Tuning a nanobody against General transcription factor II-I repeat domain-containing protein 1

The target is General transcription factor II-I repeat domain-containing protein 1.

Target sequence: GSSGSSGLREQVKELFNEKYGEALGLNRPVLVPYKLIRDSPDAVEVTGLPDDIPFRNPNTYDIHRLEKILKAREHVRMVIINQSGPSSG

Starting nanobody, numbered sequentially along the chain: QVQLQESGGGLVQAGGSLRLSCAASGSIDSSSILGWYRQAPGKQRELVAHSFIPGLTIYADSVKGRFTISRDNAKNTVYLQMNSLKPEDTAVYYCNAYILEGGTYYEEYWGQGTQVTVSS

This is the structural model for those sequences.
């Protein structure tokens, strides 16, 4: 089953992969590039995480943070800010 | 193993333009995250642009509106069009790629760099 801390961790990873896939405009999960985001923290905007939980690789969260993220999953959003300029024309 | 090879650097007057190219020796597909970084003497390497998929890009504030990243996946090539160049754009420009291996992790690749020098 998915119970326990390793199960919660995998569920948070899947949640983040789903939201990243949506941010790319795809209808499928895509692996989050955690190294890129760590090295370029403005590359992906993440909102809807519980208070005082920074966005990180879920391998680095304790069990209490994993549980809080999953309880808030309906609010989690990821956006890649497209810099190609206005499209009003 | 993927190798990245930059070209197109050189000396250009302020206000001028250059187009950098980066050819990859291995396959690049739509899941690959492609980018350009630069490093000026005595400074840390900094992000210039990333292309996550066609039409979804990010740029450093210092280059927005002047630089454009693009990609040609059929040729395994990524480009950086640099317009309205300024002396502060002088740097070694590096191509970067994150390529998804086996669906389980990203492998990061870097080019050797190409020098861009913008004279006043």

All structures and binding effects here are computed, and none is measured.

The first mutant of the binder combines p.Ile58Asn and p.Glu108Asp. Ile58, in CDR2, rests against target Ala43, and Glu108, in CDR3, forms a salt bridge with target Lys35. Compared with the starting design, the pair is predicted to enhance affinity, so it becomes the reference, the best design so far and the base for further edits. Both contacts survive, while binder Phe52 gains target Val44 and binder Tyr98 gains target Pro33. The benefit may come from neighbours settling more closely.

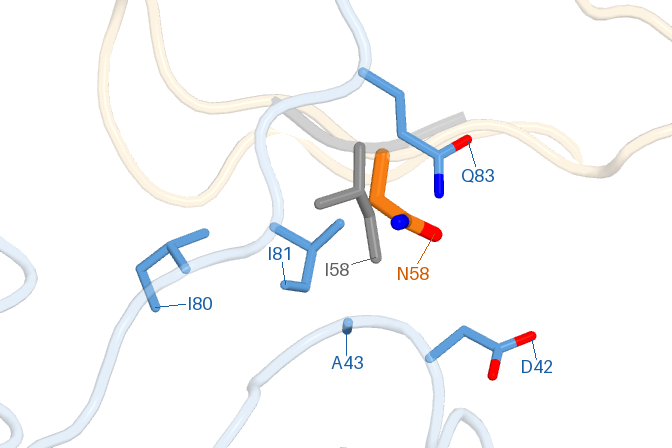
The edit p.Ile58Asn, old side chain gray and new orange, with target Asp42, Ala43 and Ile81 in blue. In every panel, a dashed line is a polar contact in that particular model; some don't hold up in repeat predictions, and the text doesn't count them.

Next come p.Ser31Gly, p.Leu56Met and p.Thr104Asp. Leu56, in CDR2, lies against target Leu24, Ile80 and Asn82. Ser31, in CDR1, only grazes target Leu26 and Val30, as Thr104, in CDR3, does target Leu31. These edits are expected to weaken binding and are dropped. Met56 loses target Leu24 and Gly31 has no lasting contact, suggesting that branched leucine fits this hydrophobic patch better than flexible methionine.

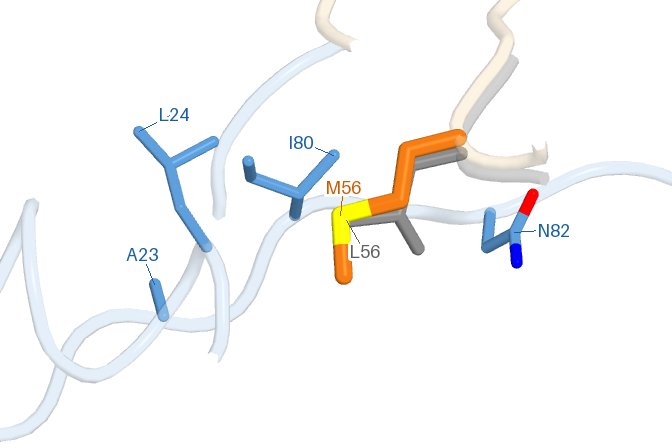
The edit p.Leu56Met with target Leu24, Ile80 and Asn82.

The edits p.Phe52Leu, p.Tyr98Trp and p.Tyr106Ile replace three aromatic residues. Phe52, in CDR2, covers target Leu36, Ala43, Val44 and Ile80. In CDR3, Tyr98 meets target Pro33 and Leu36, while Tyr106 lies on target Leu31 and Pro33 and hydrogen-bonds to the Leu31 backbone. The modelled complex binds far less tightly than the reference, which stands. No reliable pose emerges, so the loss cannot be traced to one contact.

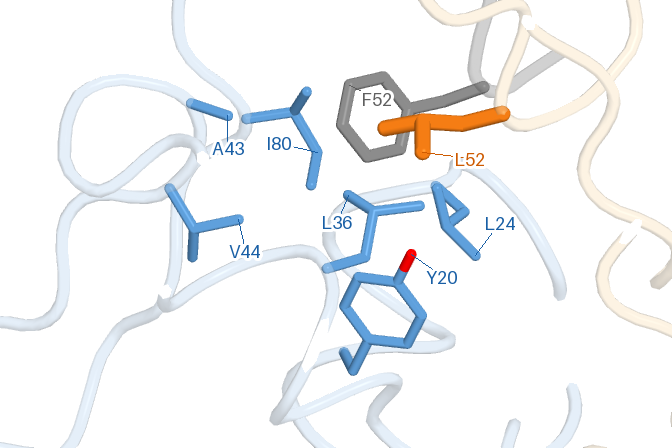
The edit p.Phe52Leu with target Leu36, Ala43, Val44 and Ile80.

Now take p.Ser31Asp, p.Leu100Asp and p.Asp108Glu. Ser31 hardly reaches the target, Leu100 in CDR3 touches target Leu31, and Asp108 pairs with target Lys35. This set is predicted to enhance affinity over the reference and is carried forward. Asp31 forms a salt bridge with target Arg28 and touches Val30 nearby. Glu108 keeps its bridge and also lies along target Lys35, while Asp100 only brushes target Leu31. The added charge pair plausibly helps, though no edit is tested alone.

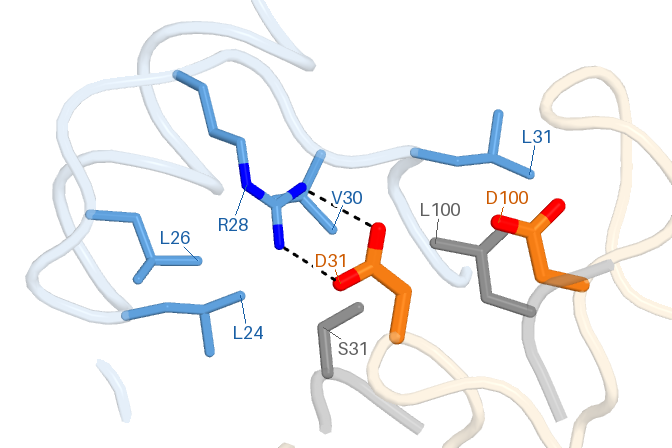
The edits p.Ser31Asp and p.Leu100Asp with target Arg28, Val30 and Leu31.

Another mutant pairs p.Tyr59Gln with p.Tyr106Ser. Tyr59, in CDR2, touches target Ser84, and Tyr106 now spans target Leu31, Val32 and Pro33. The pair is expected to weaken binding and is set aside. Gln59 hydrogen-bonds to target Ser84, but Ser106 gives up the backbone hydrogen bond and nearly all the packing. Serine is probably too short to do the ring's work.

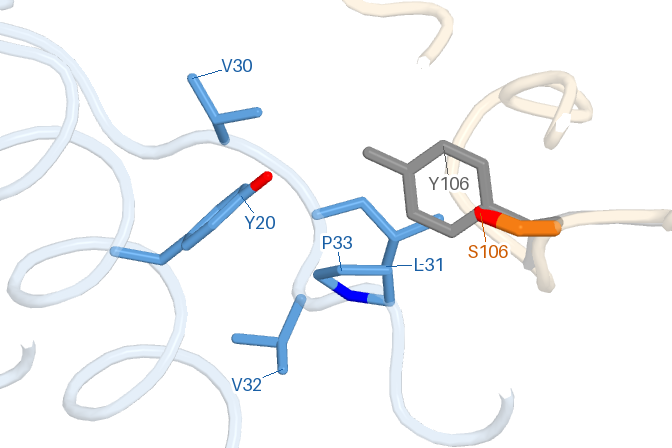
The edit p.Tyr106Ser with target Leu31, Val32 and Pro33.

With p.Tyr98Gln and p.Tyr106Ile, the binder replaces the rings on target Leu36 and on target Leu31 to Pro33, respectively. The computed complex binds less tightly than the reference, so neither edit stays. The nanobody docks differently: Gln98 hydrogen-bonds to the backbone of target Pro29 and Leu31, and Ile106 touches only that leucine. The tyrosines may help hold the original orientation.

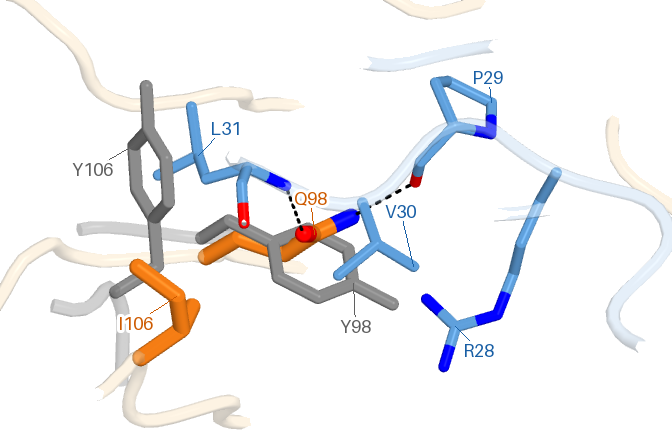
The edits p.Tyr106Ile and p.Tyr98Gln with target Pro29 and Leu31, the old binder overlaid on the new pose.

Consider p.Ile53Trp with p.Tyr106Val. Ile53, in CDR2, contacts target Leu24, and Tyr106 covers target Leu31 to Pro33. Compared with the reference, the pair is predicted to reduce affinity greatly and is discarded. The mutant cannot be placed with confidence. Crowding by tryptophan and loss of the tyrosine contacts are both possible causes.

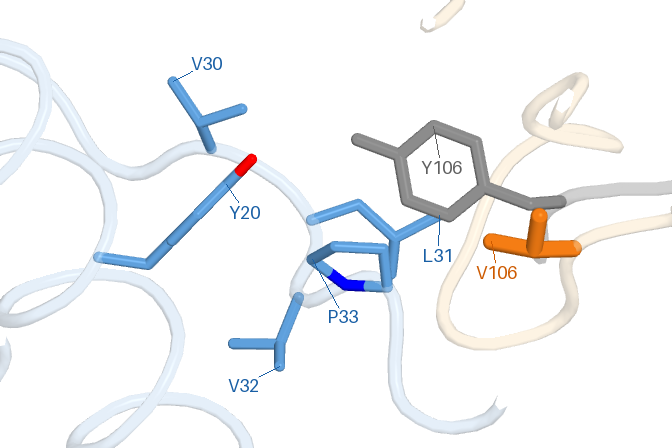
The edit p.Tyr106Val, overlaid on the earlier pose, with target Leu31, Val32 and Pro33.

The edits p.Phe52His and p.Asn58Asp both fall in CDR2. Phe52 covers target Leu36, Ala43, Val44 and Ile80, and Asn58 now hydrogen-bonds to the backbone of target Ile81. They are expected to weaken binding sharply and are not kept. His52 retains only target Ile80, and Asp58 loses the hydrogen bond. A smaller polar ring probably suits this greasy surface poorly, and aspartate lacks the amide donor of asparagine.

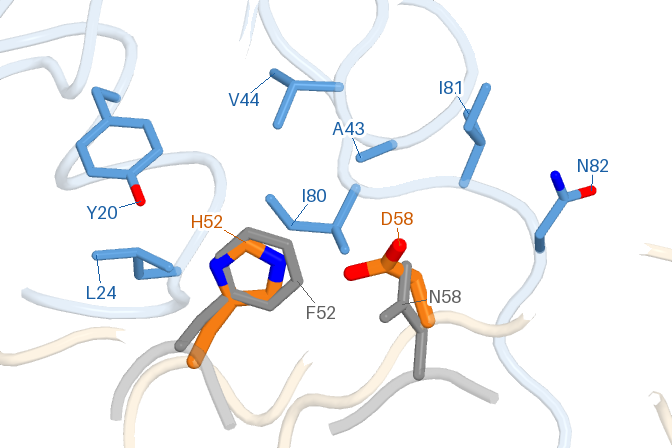
The edits p.Phe52His and p.Asn58Asp with target Ala43, Val44, Ile80 and Ile81.

Next are p.Ile33Val, p.Phe52Tyr and p.Tyr105Phe. Ile33, in CDR1, meets target Pro33 and Leu36, Phe52 occupies its hydrophobic patch, and Tyr105, in CDR3, skims target Leu31. The modelled complex binds about as tightly as the reference, which is retained. Val33 loses target Pro33, Tyr52 trades target Ala43 for Leu24, and Phe105 stays peripheral. Position 52 appears to tolerate a hydroxyl on its six-membered ring.

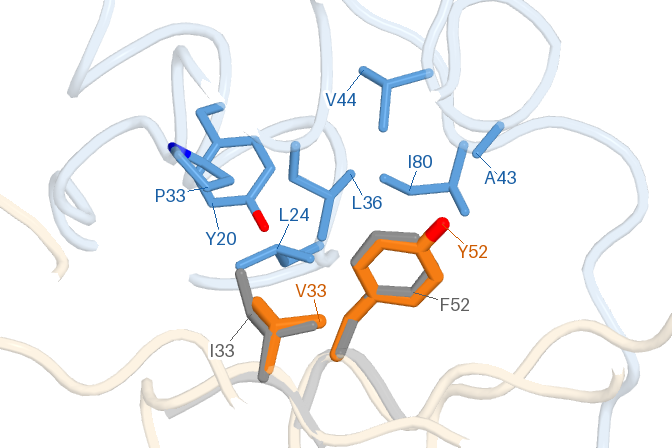
The edits p.Phe52Tyr and p.Ile33Val with target Leu24, Pro33, Leu36 and Ile80.

Two glycines acquire side chains in p.Gly55Leu and p.Gly103Tyr. Gly55, in CDR2, has no stable contact, and Gly103, in CDR3, grazes target Leu31. The pair is predicted to preserve affinity, and the reference is unchanged. Leu55 finds no partner, whereas Tyr103 hydrogen-bonds to target Glu14 and Asn17 and lies along target Pro29 to Leu31. Binder Tyr59 loses target Ser84. Added contacts, we see, need not bring a predicted gain.

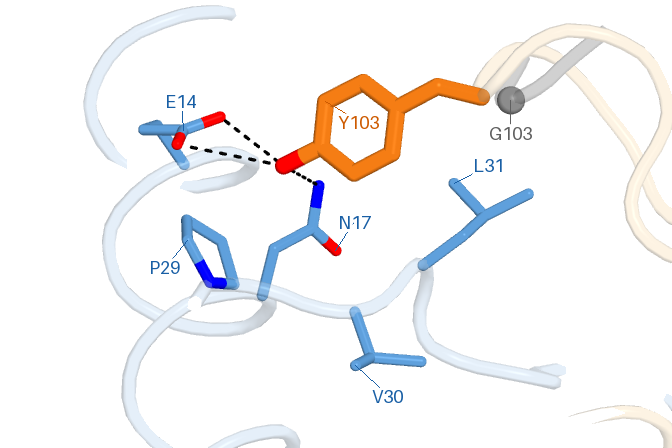
The edit p.Gly103Tyr with target Glu14, Asn17, Pro29 and Leu31.

Now combine p.Ile53Val, p.Tyr106Phe and p.Glu108Ala. Ile53 touches target Leu24, Tyr106 hydrogen-bonds to the target Leu31 backbone, and Glu108 pairs with target Lys35. The combination is expected to weaken binding severely and is dropped. There is no dependable pose to inspect. Still, phenylalanine has no hydroxyl and alanine no charge, so two polar anchors may be lost together.

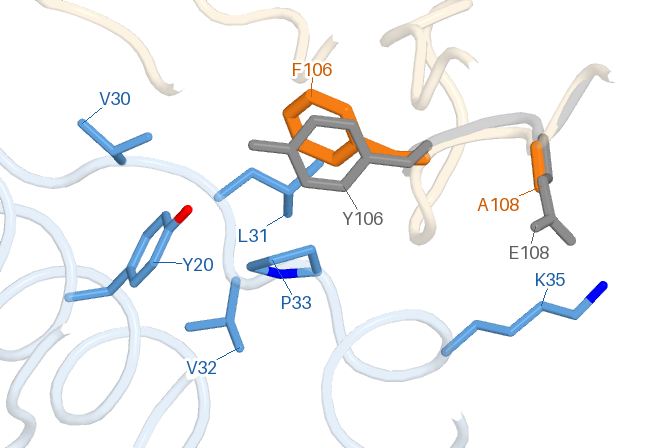
The edits p.Tyr106Phe and p.Glu108Ala, overlaid on the earlier pose, with target Leu31, Pro33 and Lys35.

In CDR1, p.Asp29Ser and p.Ser30Asp move a negative charge along by one place. Asp29 has no persistent contact, and Ser30 just reaches target Arg28. The computed complex binds more tightly than the reference and replaces it. Neither new residue holds a steady contact, so the contacts do not explain the gain. Longer-range attraction to target Arg28 is one possibility.

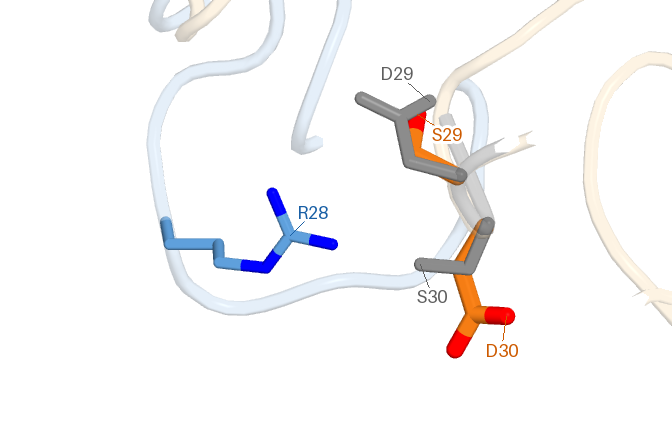
The edits p.Ser30Asp and p.Asp29Ser with target Arg28.

The following mutant carries p.Phe52Arg and p.Tyr98Trp. Both old rings touch target Leu36, and Phe52 also meets target Val44 and Ile80. Relative to the reference, the pair is predicted to reduce affinity greatly and is discarded. Arg52 contacts target Leu24 and Ile80 but leaves Leu36 and Val44, while Trp98 lies against target Lys35 and Leu36. Placing a charge on a hydrophobic patch is a likely cost, though tryptophan may contribute.

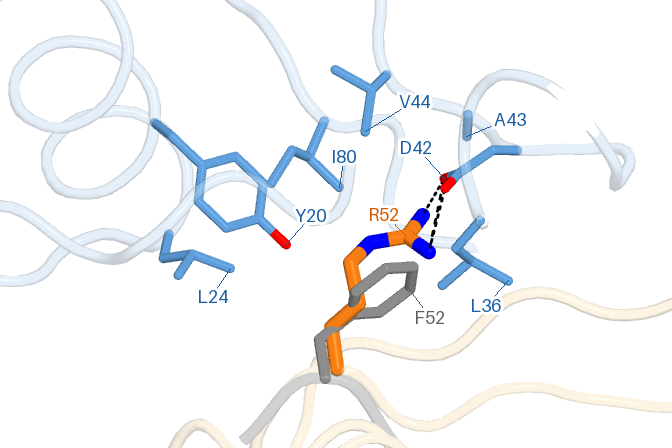
The edit p.Phe52Arg with target Leu24, Leu36, Val44 and Ile80.

The edits p.Phe52Tyr and p.Tyr98Leu revisit the same two rings on target Leu36. They are expected to weaken binding, and the reference stands. Both new residues still touch that leucine, but Tyr52 misses target Val44. Because Tyr52 is tolerated in an earlier mutant, suspicion falls on Leu98, although the backgrounds differ.

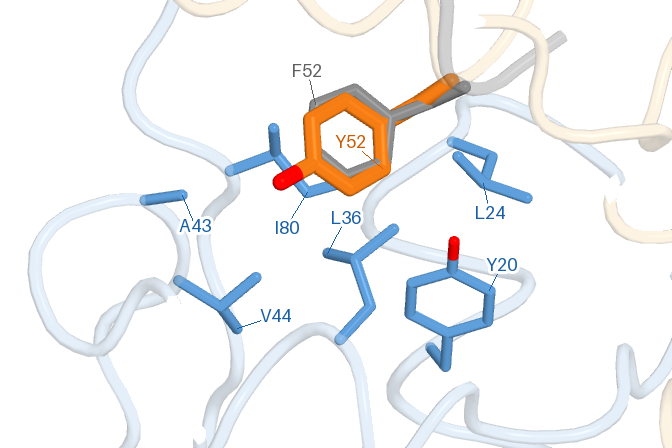
The edit p.Phe52Tyr with target Leu36, Val44 and Ile80.

Next come p.Pro54Val and p.Thr57Ser in CDR2, with p.Thr104Glu in CDR3. Pro54 has no regular partner, Thr57 skims target Asn82 to Ser84, and Thr104 brushes target Leu31. The modelled complex binds more tightly than the reference, and all three edits are kept. The Ser57 backbone hydrogen-bonds to target Asn82 and the target Gln83 backbone, while binder Asn58 moves its hydrogen bond from target Ile81 to Ala43. Val54 and Glu104 add no contacts. Removing proline may let the loop settle against the target, but this is not tested separately.

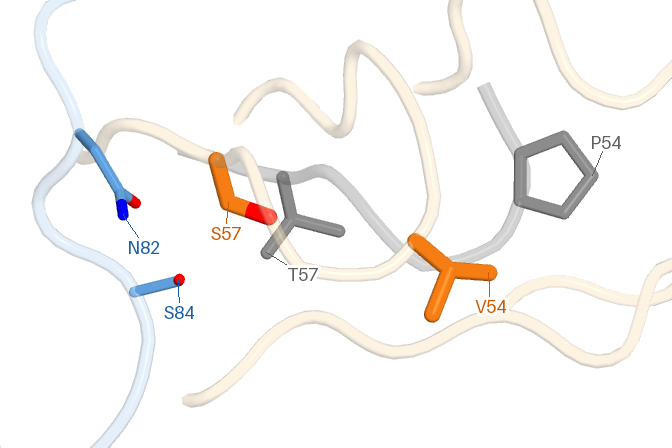
The edits p.Thr57Ser and p.Pro54Val with target Asn82 and Ser84.

Take p.Ile33Leu with p.Ile53Tyr. Ile33 sits on target Pro33 and Leu36, and Ile53 on target Leu24 and Leu26. Compared with the reference, the pair is predicted to reduce affinity and is set aside. Both positions keep their partners, yet binder Leu56 loses target Ile80, and the CDR2 hydrogen bonds from Ser57 to target Asn82 and from Asn58 to target Ala43 disappear. The altered shapes may nudge the loop out of place.

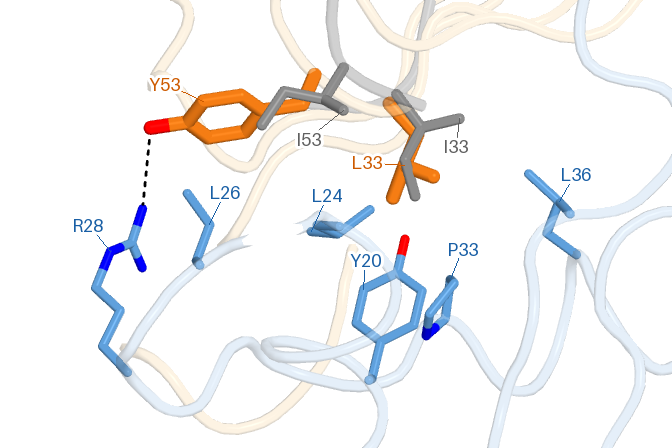
The edits p.Ile33Leu and p.Ile53Tyr with target Leu24, Leu26, Pro33 and Leu36.

The edits p.Leu56Tyr and p.Ser57Tyr change neighbours. Leu56 touches target Leu24, Ile80 and Asn82, and Ser57 bonds through its backbone to target Asn82 and Gln83. They are expected to weaken binding and are not kept. Tyr57 preserves those bonds, but Tyr56 loses target Leu24, and binder Asn58 loses its bond to target Ala43. As with methionine, the replacement at 56 seems to fit less well than leucine.

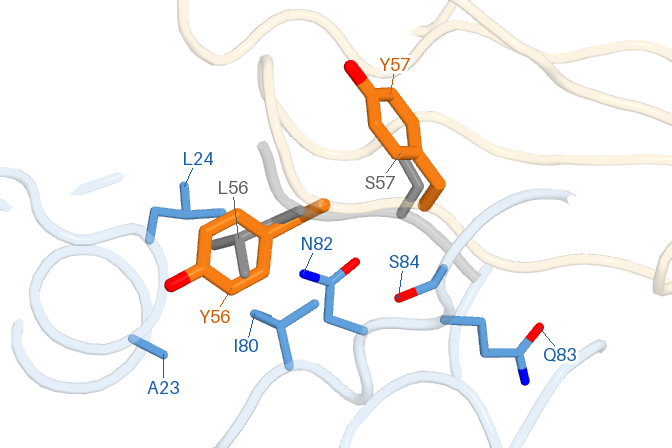
The edits p.Leu56Tyr and p.Ser57Tyr with target Leu24, Ile80, Asn82 and Gln83.

Another mutant joins p.Asp31Asn to the reversions p.Ser57Thr and p.Glu104Thr. Asp31 pairs with target Arg28, Ser57 bonds to target Asn82 and Gln83, and Glu104 grazes target Leu31. The computed complex binds less tightly than the reference, which is retained. Asn31 keeps target Val30 but loses the salt bridge, and binder Asp100 loses its packing on target Leu31. Thr57 maintains the backbone bonds, so the removal of negative charge is the likelier cause.

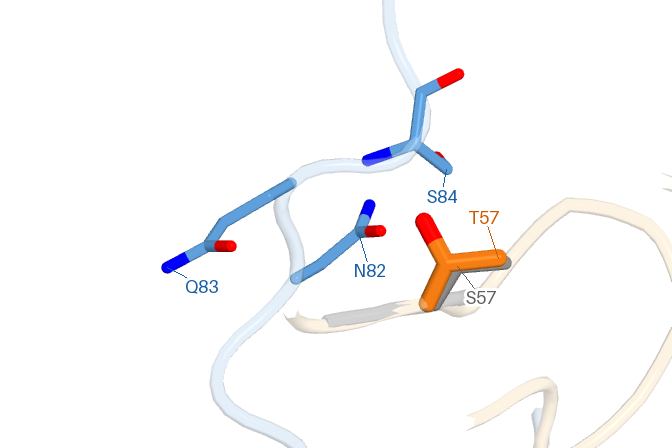
The edit p.Ser57Thr with target Asn82, Gln83 and Ser84.

Now consider p.Gly55Ile, p.Leu56Gln and p.Tyr98Ala. Here the Gly55 backbone bonds to target Asn82, Leu56 meets target Leu24, Ile80 and Asn82, and Tyr98 rests on target Leu36. Against the reference, the set is predicted to reduce affinity greatly and is dropped. Ile55 keeps the backbone bond, Gln56 gains one to target Ile81 but loses target Leu24, and Ala98 scarcely reaches target Leu36. Binder Phe52 and Ile53 also lose contacts. The new hydrogen bond probably cannot repay so much lost hydrophobic packing.

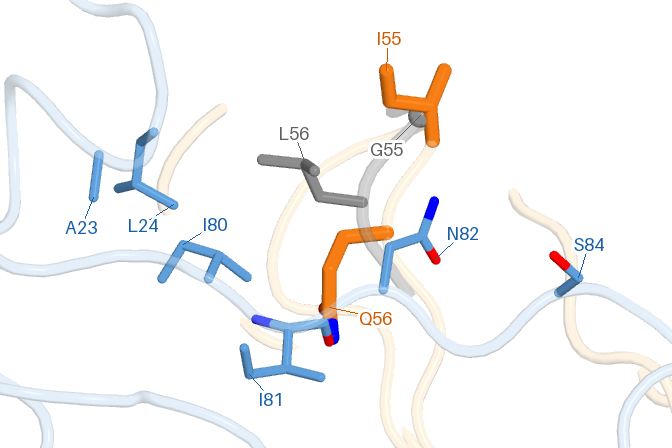
The edits p.Leu56Gln and p.Gly55Ile with target Leu24, Ile80, Ile81 and Asn82.

The best design overall carries p.Asp29Ser, p.Ser30Asp, p.Ser31Asp, p.Pro54Val, p.Thr57Ser, p.Ile58Asn, p.Leu100Asp and p.Thr104Glu, with position 108 back at glutamate. It is predicted to bind far better than the starting nanobody, through a confidently modelled interface.

Final sequence: QVQLQESGGGLVQAGGSLRLSCAASGSISDDSILGWYRQAPGKQRELVAHSFIVGLSNYADSVKGRFTISRDNAKNTVYLQMNSLKPEDTAVYYCNAYIDEGGEYYEEYWGQGTQVTVSS

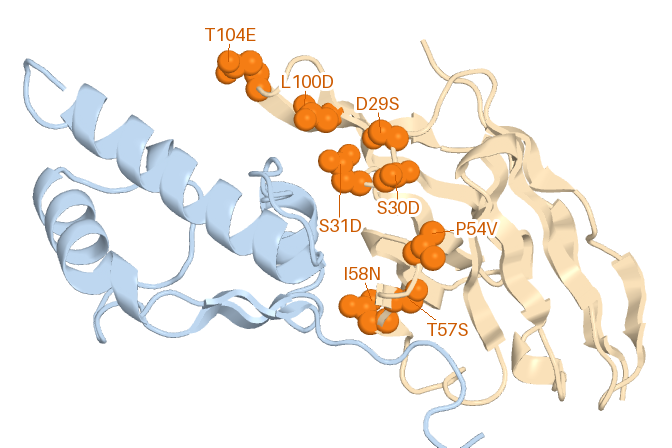
The whole final complex, target pale blue and binder pale orange, with side chains that differ from the start as orange spheres.

What does this target want from a binder? The predictions favor a closely fitted hydrophobic centre: phenylalanine, or perhaps tyrosine, at binder position 52 over target Leu36, Val44 and Ile80, with binder Ile33 and Tyr98 on target Leu36 and binder Ile53 and Leu56 on target Leu24. They also favor binder Tyr106, which offers both a ring and a hydrogen bond to target Leu31 to Pro33. Around this centre, they favor acidic binder residues at 31 and 108, facing target Arg28 and Lys35, and a CDR2 backbone that pairs with target Asn82 and Gln83, with a small residue at 57 and asparagine at 58.

The predictions argue against histidine or arginine at binder position 52, replacing Leu56, Tyr98 or Tyr106, enlarging Ile53, and removing either salt bridge. Since every mutant changes several residues, these preferences are inferences from combinations of edits.